Mutating a nanobody against tubulin-specific chaperone A

The target is tubulin-specific chaperone A from Oomycota: MAERQFKIKVGTLRRCVMHWFVVAISTAYTVVFRVKKDLEYYAKEHAAQQDKIAKMRADGKDEHDIRKQEEVLVETETMLPDCQSRLKEAATDVSNFIKAHRDEVESLEIFKEAQELLTAIPTPHQ

The starting nanobody, numbered sequentially along its chain, is: QVQLQESGGGLVQAGGSLRLSCAASGSTFGILSMGWYRQAPGKQREFVAISIGLVTSYAGSVKGRFTISRDNAKNTVYLQMNSLEPEDTAVYYCNVRRRGTSYWGQGTQVTVSA

Predicted starting complex, target first:
């Protein structure tokens, strides 16, 4: 009687713990995914701005107007290090979570997506 | 101050592949970004791909077919172009951004025949 009730409670506890692992890794994955997507869009907009400025110079547009566009471009460039540091921290958090809890998360569907996302983010060796 | 040397262009049949290279020399310390643009006959130059910091980005029309990569030790950027279409025919320009200044290459012709 008591042994059977104990086994039922252990099974319930284990399912609750697995649910928390699903939520934790999914949340961490979403942070990495969103920051990476924002940076990719930002890089595309930065490239478009460079081309716009080059065309303005070729067309002989007013230098004051060109300088205003250059200020936008330079502001983008000065903000990049902080945003990329946030991406690196988020990716490290996912990587460390997987390393610490591999047995619990390896069978989850999101595990493969998280691994693929991490390989898409260059990490400096050293 | 930065000199750019592009290579790898040429004539290829639709469905084929080419790999472009662009090597930066001169004052290369502090290069922030390296990227590729293209200009088809009678059209405005358009963005293709950029590598900036830790991320890459692509124009929608080339995503999944083109891959940008970068060798920072050699200050060289590559564009692997797969599944080429006649619409990809253009002069391809390398761009480098360093310390608030943009540098452009002379371009390399890519022609994709039907």
């Amino acid at each position: 009687m008591a042994e059977r009730q104990f086994k039922i409670k252990v099974g319930t506890l284990r399912r609750c713990v697995m649910h928390w692992f699903v939520v934790a890794i999914s949340t961490a994955y979403t942070v990495v995914f969103r920051v990476k997507k924002d940076l990719e869009y930002y890089a595309k907009e930065h490239a478009a701005q460079q081309d716009k400025i080059a065309k303005m110079r070729a067309d002989g547009k007013d230098e004051h107007d060109i300088r205003k566009q250059e200020e936008v471009l330079v502001e983008t460039e000065t903000m990049l290090p902080d945003c990329q540091s946030r991406l690196k921290e988020a990716a490290t958090d996912v990587s460390n979570f997987i390393k610490a809890h591999r047995d619990e998360v390896e069978s989850l569907e999101i595990f493969k997506e998280a691994q693929e996302l991490l390989t898409a983010i260059p990490t400096p060796h050293q | 101050q930065v000199q750019l040397q592009e290579s790898g262009g040429g004539l290829v049949q639709a469905g084929g592949s080419l790999r472009l290279s662009c090597a930066a020399s001169g004052s290369t310390f502090g290069i922030l970004s390296m990227g590729w643009y293209r200009q088809a006959p009678g059209k405005q130059r358009e963005f293709v791909a950029i590598s900036i910091g830790l991320v890459t980005s692509y124009a929608g029309s080339v995503k999944g077919r083109f891959t940008i990569s970068r060798d920072n030790a050699k200050n060289t950027v590559y564009l692997q172009m797969n599944s080429l279409e006649p619409e990809d025919t253009a002069v391809y320009y390398c761009n480098v951004r360093r310390r608030g200044t943009s540098y452009w290459g002379q371009g390399t012709q890519v022609t994709v025949s039907a």

All structures and changes in binding here are computed, not measured.

If we introduce I52V, S57F and R97Y, what we see is far looser predicted binding. In the starting binder, Ile52 rests against the target's Ala43, His46 and Leu80, Ser57 hydrogen-bonds to the backbone of target Glu40, and Arg97 forms salt bridges with target Glu70 and Glu77. Tyrosine cannot pair charges that way, but the variant has no reliable placement, so the cause stays open.

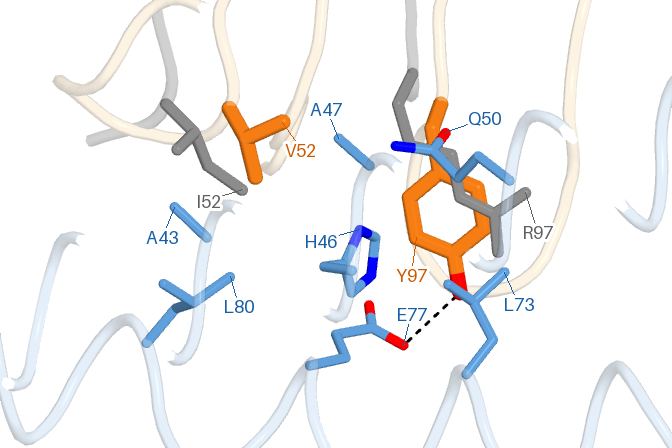
R97Y and I52V near target Ala43, His46 and Glu77, with old side chains gray, new ones orange and target residues blue. Throughout, dashed lines are the polar contacts of just the one model drawn; the text follows the consensus of the predictions, so the two can differ.

Against the target, the T56Y, R97Q, S102N variant is predicted to perform far worse than the working design, still the starting sequence. Glutamine removes the charge of binder Arg97, while asparagine lengthens a side chain that hydrogen-bonds to target Gln50. Binder Thr56 only grazes the target.

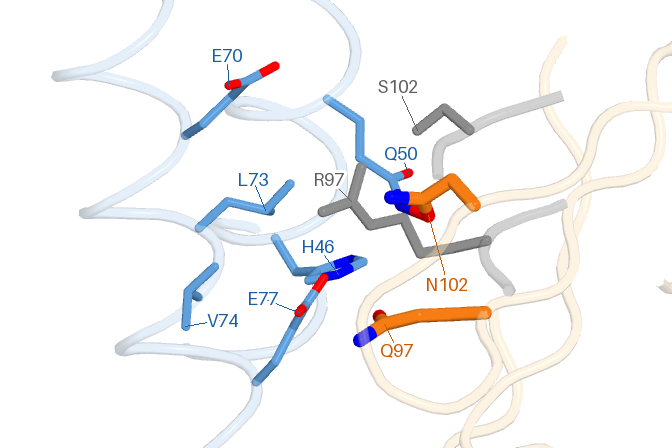
R97Q and S102N near target Gln50, Glu70 and Glu77.

All told, the L54D, S57A, R97Y variant is expected to bind much more weakly. Binder Leu54 lies against target Gln84 and hydrogen-bonds to it through its backbone. Aspartate puts a charge at this spot, which may be costly to shield from water.

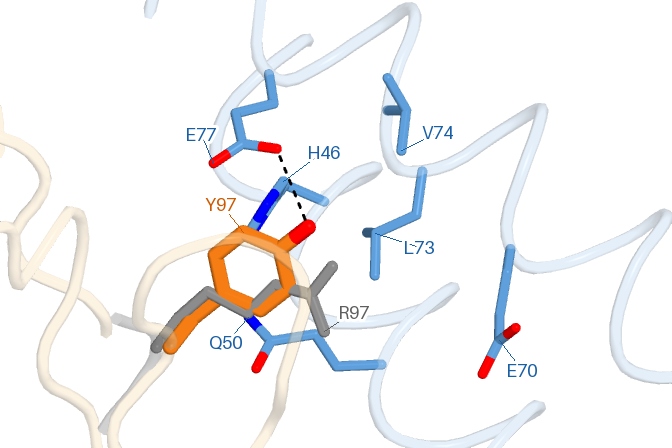
R97Y near target His46, Glu70 and Glu77.

After I52P, S57A and R97T, the modelled binder holds on far more loosely than the working design. Proline constrains the backbone at a contact with target Ala43 and Leu80, alanine lacks serine's hydroxyl, and threonine is probably too short to reach the target's glutamates.

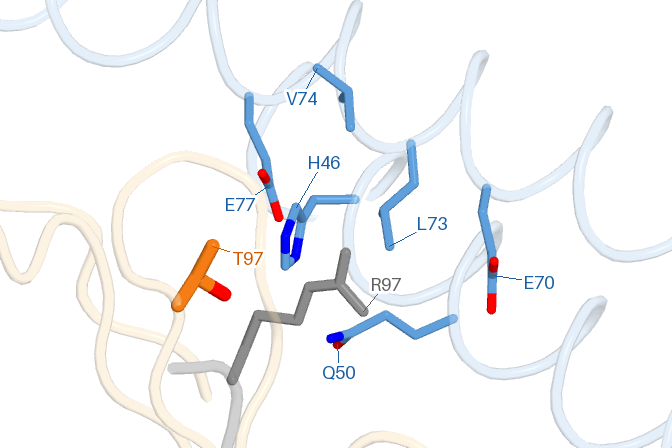
R97T near target Glu70, Leu73 and Glu77.

Following L32R, G53A and R97D, predicted binding is much weaker. Binder Leu32 and Arg97 both touch target Glu77, while Gly53 brushes target Gln84. Reversing the charge at position 97 plausibly turns attraction into repulsion, though this trial cannot separate the three effects.

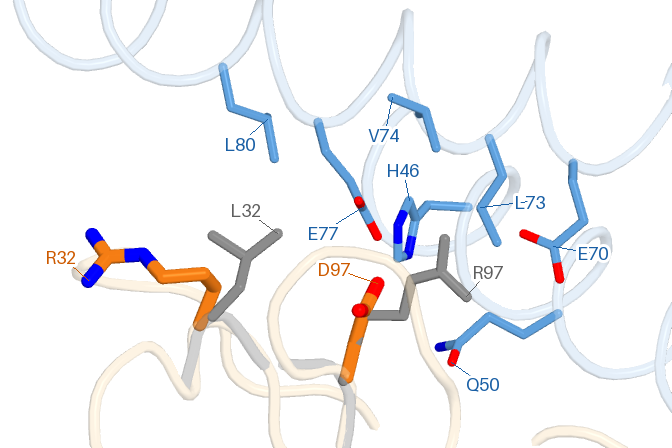
R97D and L32R, overlaid on the earlier pose, near target Glu70 and Glu77.

With S57G, N95D and S102Q, what we see is looser predicted binding. All three original binder residues make hydrogen bonds: Ser57 to target Glu40, and Asn95 and Ser102 to target Gln50. Such bonds depend on reach and geometry, which these replacements may disturb.

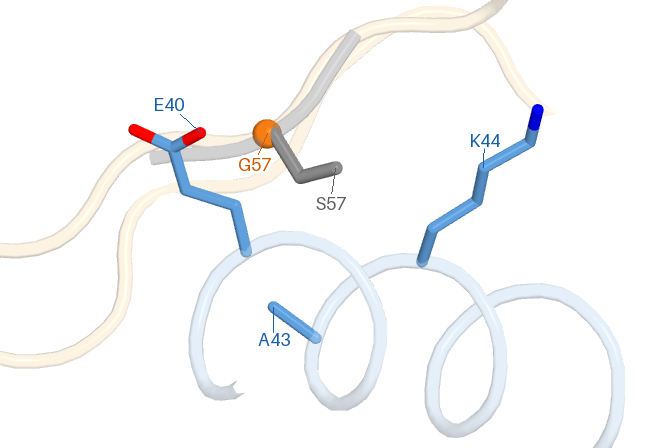
S57G, overlaid on the earlier pose, near target Glu40, Ala43 and Lys44.

The L54K, T56P, Y58N variant performs far worse than the working design in the prediction. Binder Thr56 and Tyr58 make only glancing contact, so suspicion falls on losing leucine beside target Gln84, or on proline distorting the loop. No dependable structure settles the question.

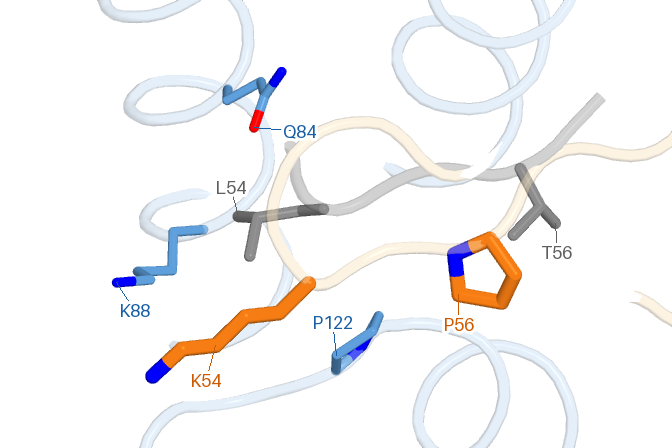
L54K and T56P, overlaid on the earlier pose, near target Gln84, Lys88 and Pro122.

Taken together, S33L, L54I and G100I give much weaker computed binding. Binder Ser33 skims target His46 and Gln50, and Gly100 skims target Glu70 and Glu77. Bulky hydrophobic groups may suit these polar spots poorly, while isoleucine changes the shape presented to target Gln84.

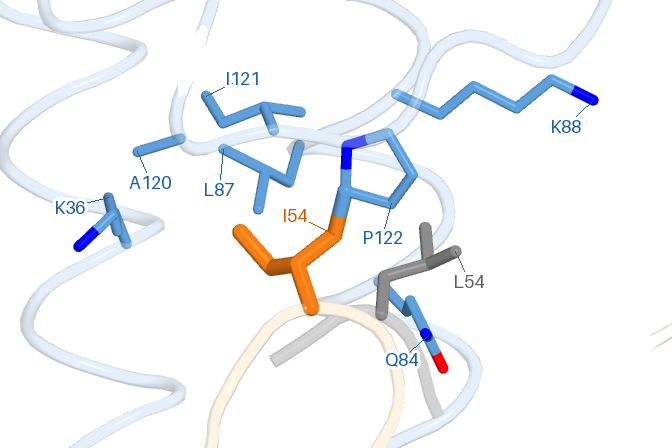
L54I near target Gln84, Leu87 and Pro122.

After I52L, S57N and Y58V, the binder is predicted to hold on more loosely than the working design. Its Leu52 gains a backbone hydrogen bond to target Gln84 but leaves His46, its Asn57 retains only target Lys44, and its Val58 makes no lasting contact. The salt bridge from binder Arg45 to target Asp51 also disappears. The losses apparently outweigh the gains, which include a hydrogen bond from binder Tyr37 to target Gln50.

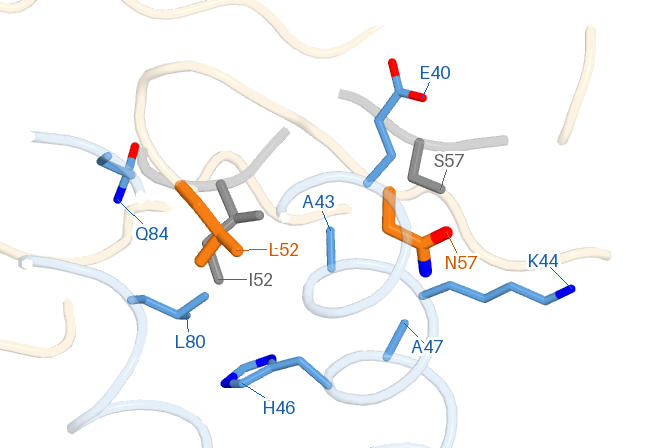
I52L and S57N near target Lys44, His46, Leu80 and Gln84.

Following L54K, S57A and Y58G, the binder is expected to bind far more weakly. Lysine brings a charge to the contact with target Gln84, and alanine has no hydroxyl to offer target Glu40. Glycine might also loosen the binder's backbone.

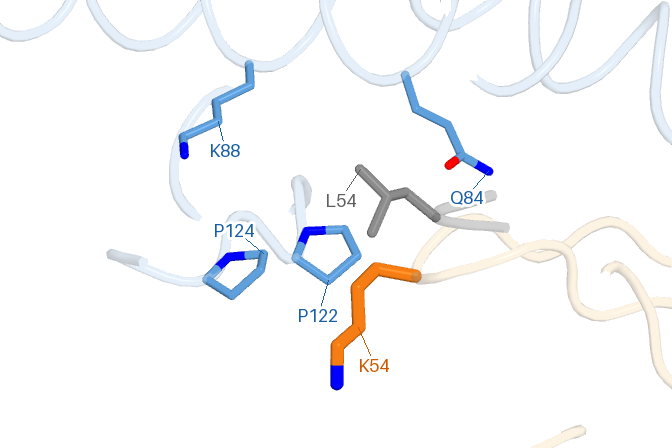
L54K near target Gln84, Lys88 and Pro122.

If we introduce G53V, S57F and R97Y, we see tighter predicted binding, and this becomes the working design. Binder Val53 reaches target Leu39 and Leu80, hydrophobic partners for which glycine had no side chain. Binder Phe57 trades serine's hydrogen bond for contact with target Ala43, Lys44 and Ala47, where the small alanines plausibly leave room for a ring. Binder Tyr97 gives up the salt bridges but still lies along target His46, Gln50 and Leu73, and hydrogen-bonds to Glu77.

The pose also shifts: binder Ser33 gains a hydrogen bond to target Gln50, and target Asp51 exchanges its salt bridge with binder Arg45 for a hydrogen bond with binder Tyr37. S57F and R97Y fare badly alongside I52V in the first trial, so their value seems to depend on their neighbours.

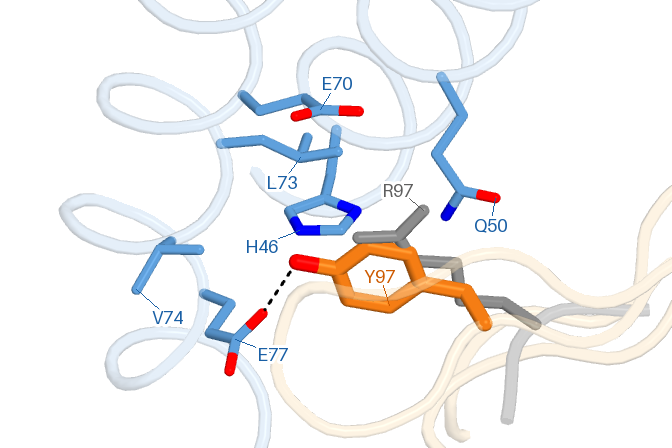
R97Y near target His46, Gln50, Leu73 and Glu77.

Against the target, the I52W, V53L, G100Y variant is predicted to perform far worse than the new working design. Binder Ile52 and Val53 both touch target Leu80, so enlarging them together may crowd the site. Tyrosine adds further bulk where binder Gly100 just brushes target Val74 and Glu77.

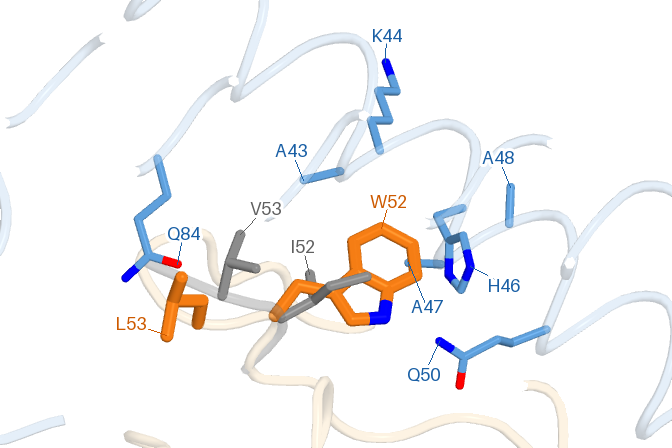
I52W and V53L, overlaid on the earlier pose, near target Ala43, His46 and Gln84.

All told, the S33T, L54M, Y97W variant binds much more weakly in the prediction. Tryptophan lacks the hydroxyl that binder Tyr97 offers target Glu77, threonine adds a methyl group beside the bond to target Gln50, and flexible methionine replaces leucine against target Gln84 and Pro122. Any of these could spoil the fit.

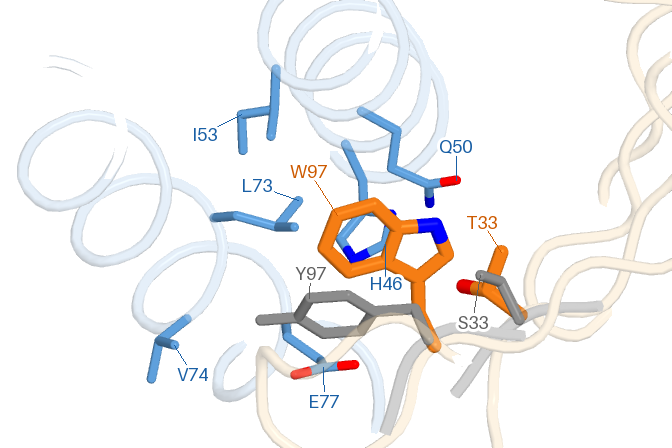
Y97W and S33T near target His46, Gln50 and Glu77.

After I52V, V55M and F57A, the modelled grip is far looser than the working design's. Alanine removes the ring covering target Ala43, Lys44 and Ala47, a likely cost. Methionine may also fit poorly where binder Val55 meets target Leu39, Glu40 and Ala43. The effect of trimming binder Ile52 cannot be separated out.

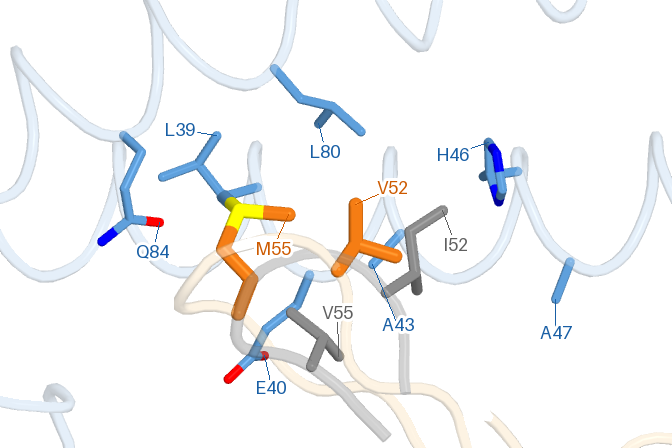
I52V and V55M near target Leu39, Ala43 and Leu80.

Following V53G, L54D and F57N, computed binding is much weaker. These mutations strip hydrophobic side chains from contacts with target Leu80, Pro122 and Ala47, respectively. The loop probably has too little nonpolar surface left to settle against the target.

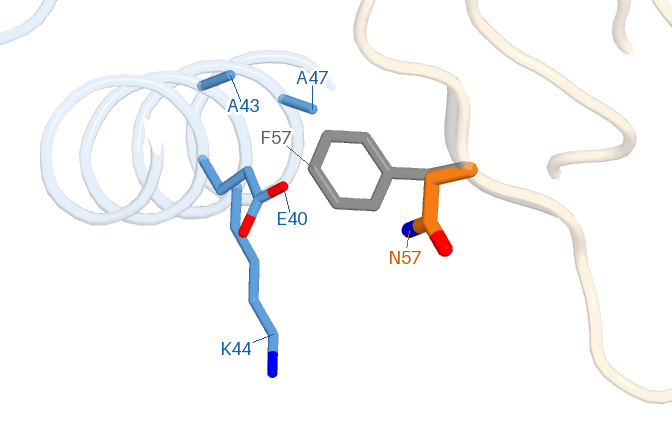
F57N, overlaid on the earlier pose, near target Ala43, Lys44 and Ala47.

With L54S, F57H and G100K, we see far looser predicted binding. Serine offers target Pro122 less surface than leucine, and histidine is a more polar partner for the target's alanines than phenylalanine. Any attraction between the new lysine and target Glu77 appears insufficient to compensate.

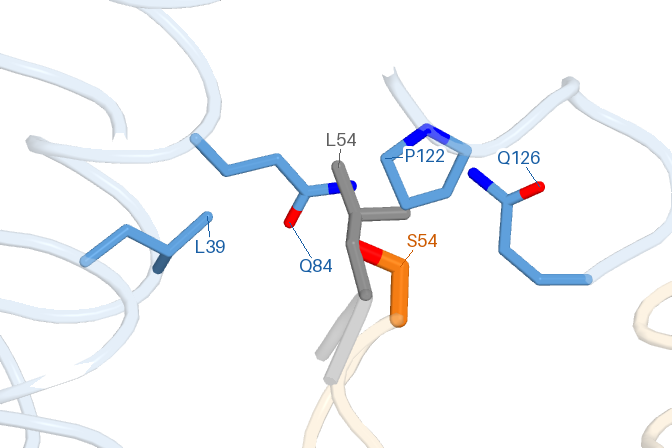
L54S, overlaid on the earlier pose, near target Gln84 and Pro122.

The I52L, V53L, L54V variant is expected to perform far worse than the working design. The original side chains meet target Leu80, Gln84 and Pro122, among others, and all three replacements remain hydrophobic. This suggests that length and branching matter too, though the variant cannot be placed well enough to show how.

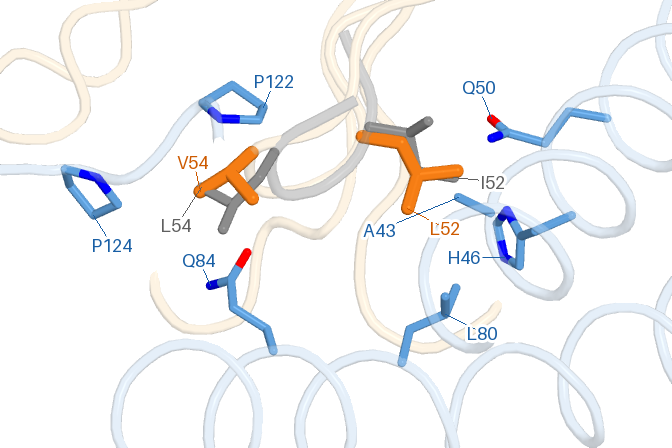
I52L and L54V near target Leu80, Gln84 and Pro122.

All told, the L32I, I52V, S102N variant is predicted to bind more strongly, and it becomes the working design. Binder Ile32 keeps target His46 and Pro81 while trading Leu80 for Glu77. Binder Val52 retains isoleucine's partners and adds target Ala47. Binder Asn102 hydrogen-bonds to target Gln50, where the shorter serine had no stable contact.

Meanwhile, binder Ser33 moves its hydrogen bond from target Gln50 to His46, and binder Tyr37 loses its bond to target Asp51. I52V and S102N each appear in earlier losing variants, so the credit belongs to the combination.

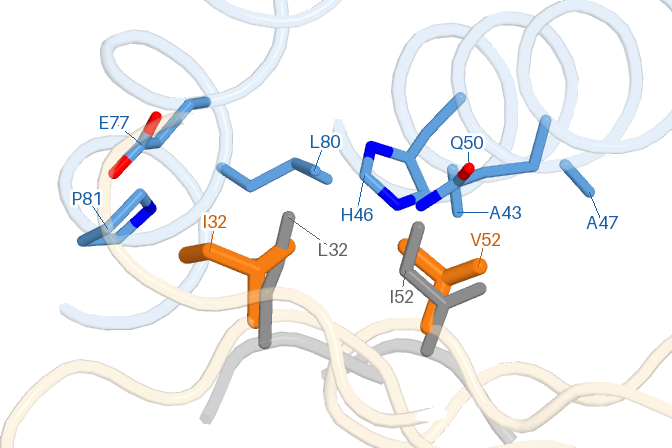
I52V and L32I near target His46, Ala47, Glu77 and Pro81.

After V55T, F57D and N95M, the binder is predicted to hold on far more loosely than the working design. Threonine adds a hydroxyl beside target Leu39 and Ala43, and aspartate replaces the ring over the target's alanines with a charge. Both plausibly weaken nonpolar contact, while binder Asn95 only grazes target Gln50.

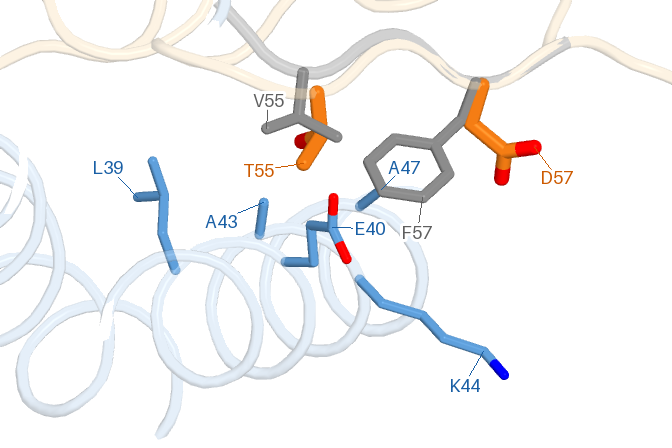
F57D and V55T, overlaid on the earlier pose, near target Leu39, Ala43 and Lys44.

The best design overall carries L32I, I52V, G53V, S57F, R97Y and S102N. It is predicted to bind far better than the start, with moderate confidence in the modelled interface.

Its sequence is: QVQLQESGGGLVQAGGSLRLSCAASGSTFGIISMGWYRQAPGKQREFVAISVVLVTFYAGSVKGRFTISRDNAKNTVYLQMNSLEPEDTAVYYCNVYRRGTNYWGQGTQVTVSA

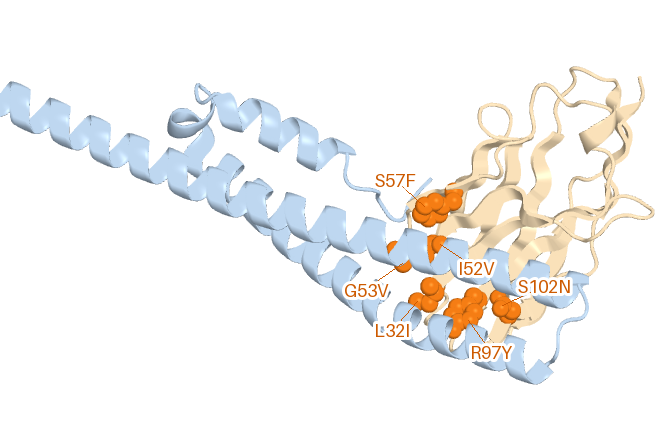
The final complex, with the target pale blue, the binder pale orange and side chains that differ from the start as orange spheres.

The predictions favor a closely fitted hydrophobic CDR2 loop against this target's helices. Compact valines at binder positions 52, 53 and 55 together cover target Leu39, Ala43 and Leu80, binder Phe57 lies over target Ala43, Lys44 and Ala47, and binder Leu54 reaches target Pro122 and Pro124. From CDR1, Ile32 adds nonpolar contact with target His46 and Pro81.

Around this patch, they favor neutral hydrogen-bonding side chains: binder Tyr97 for target Glu77, binder Ser33 for target His46, binder Asn102 for target Gln50, and the binder's framework Gln44 for target Ala58 and Asp59.

Because mutations always come in threes, the warnings are tentative. The predictions disfavor replacing binder Leu54, exchanging Phe57 for a small or polar residue, enlarging Val53 or Gly100, and introducing aspartate at binder positions 54, 57, 95 or 97.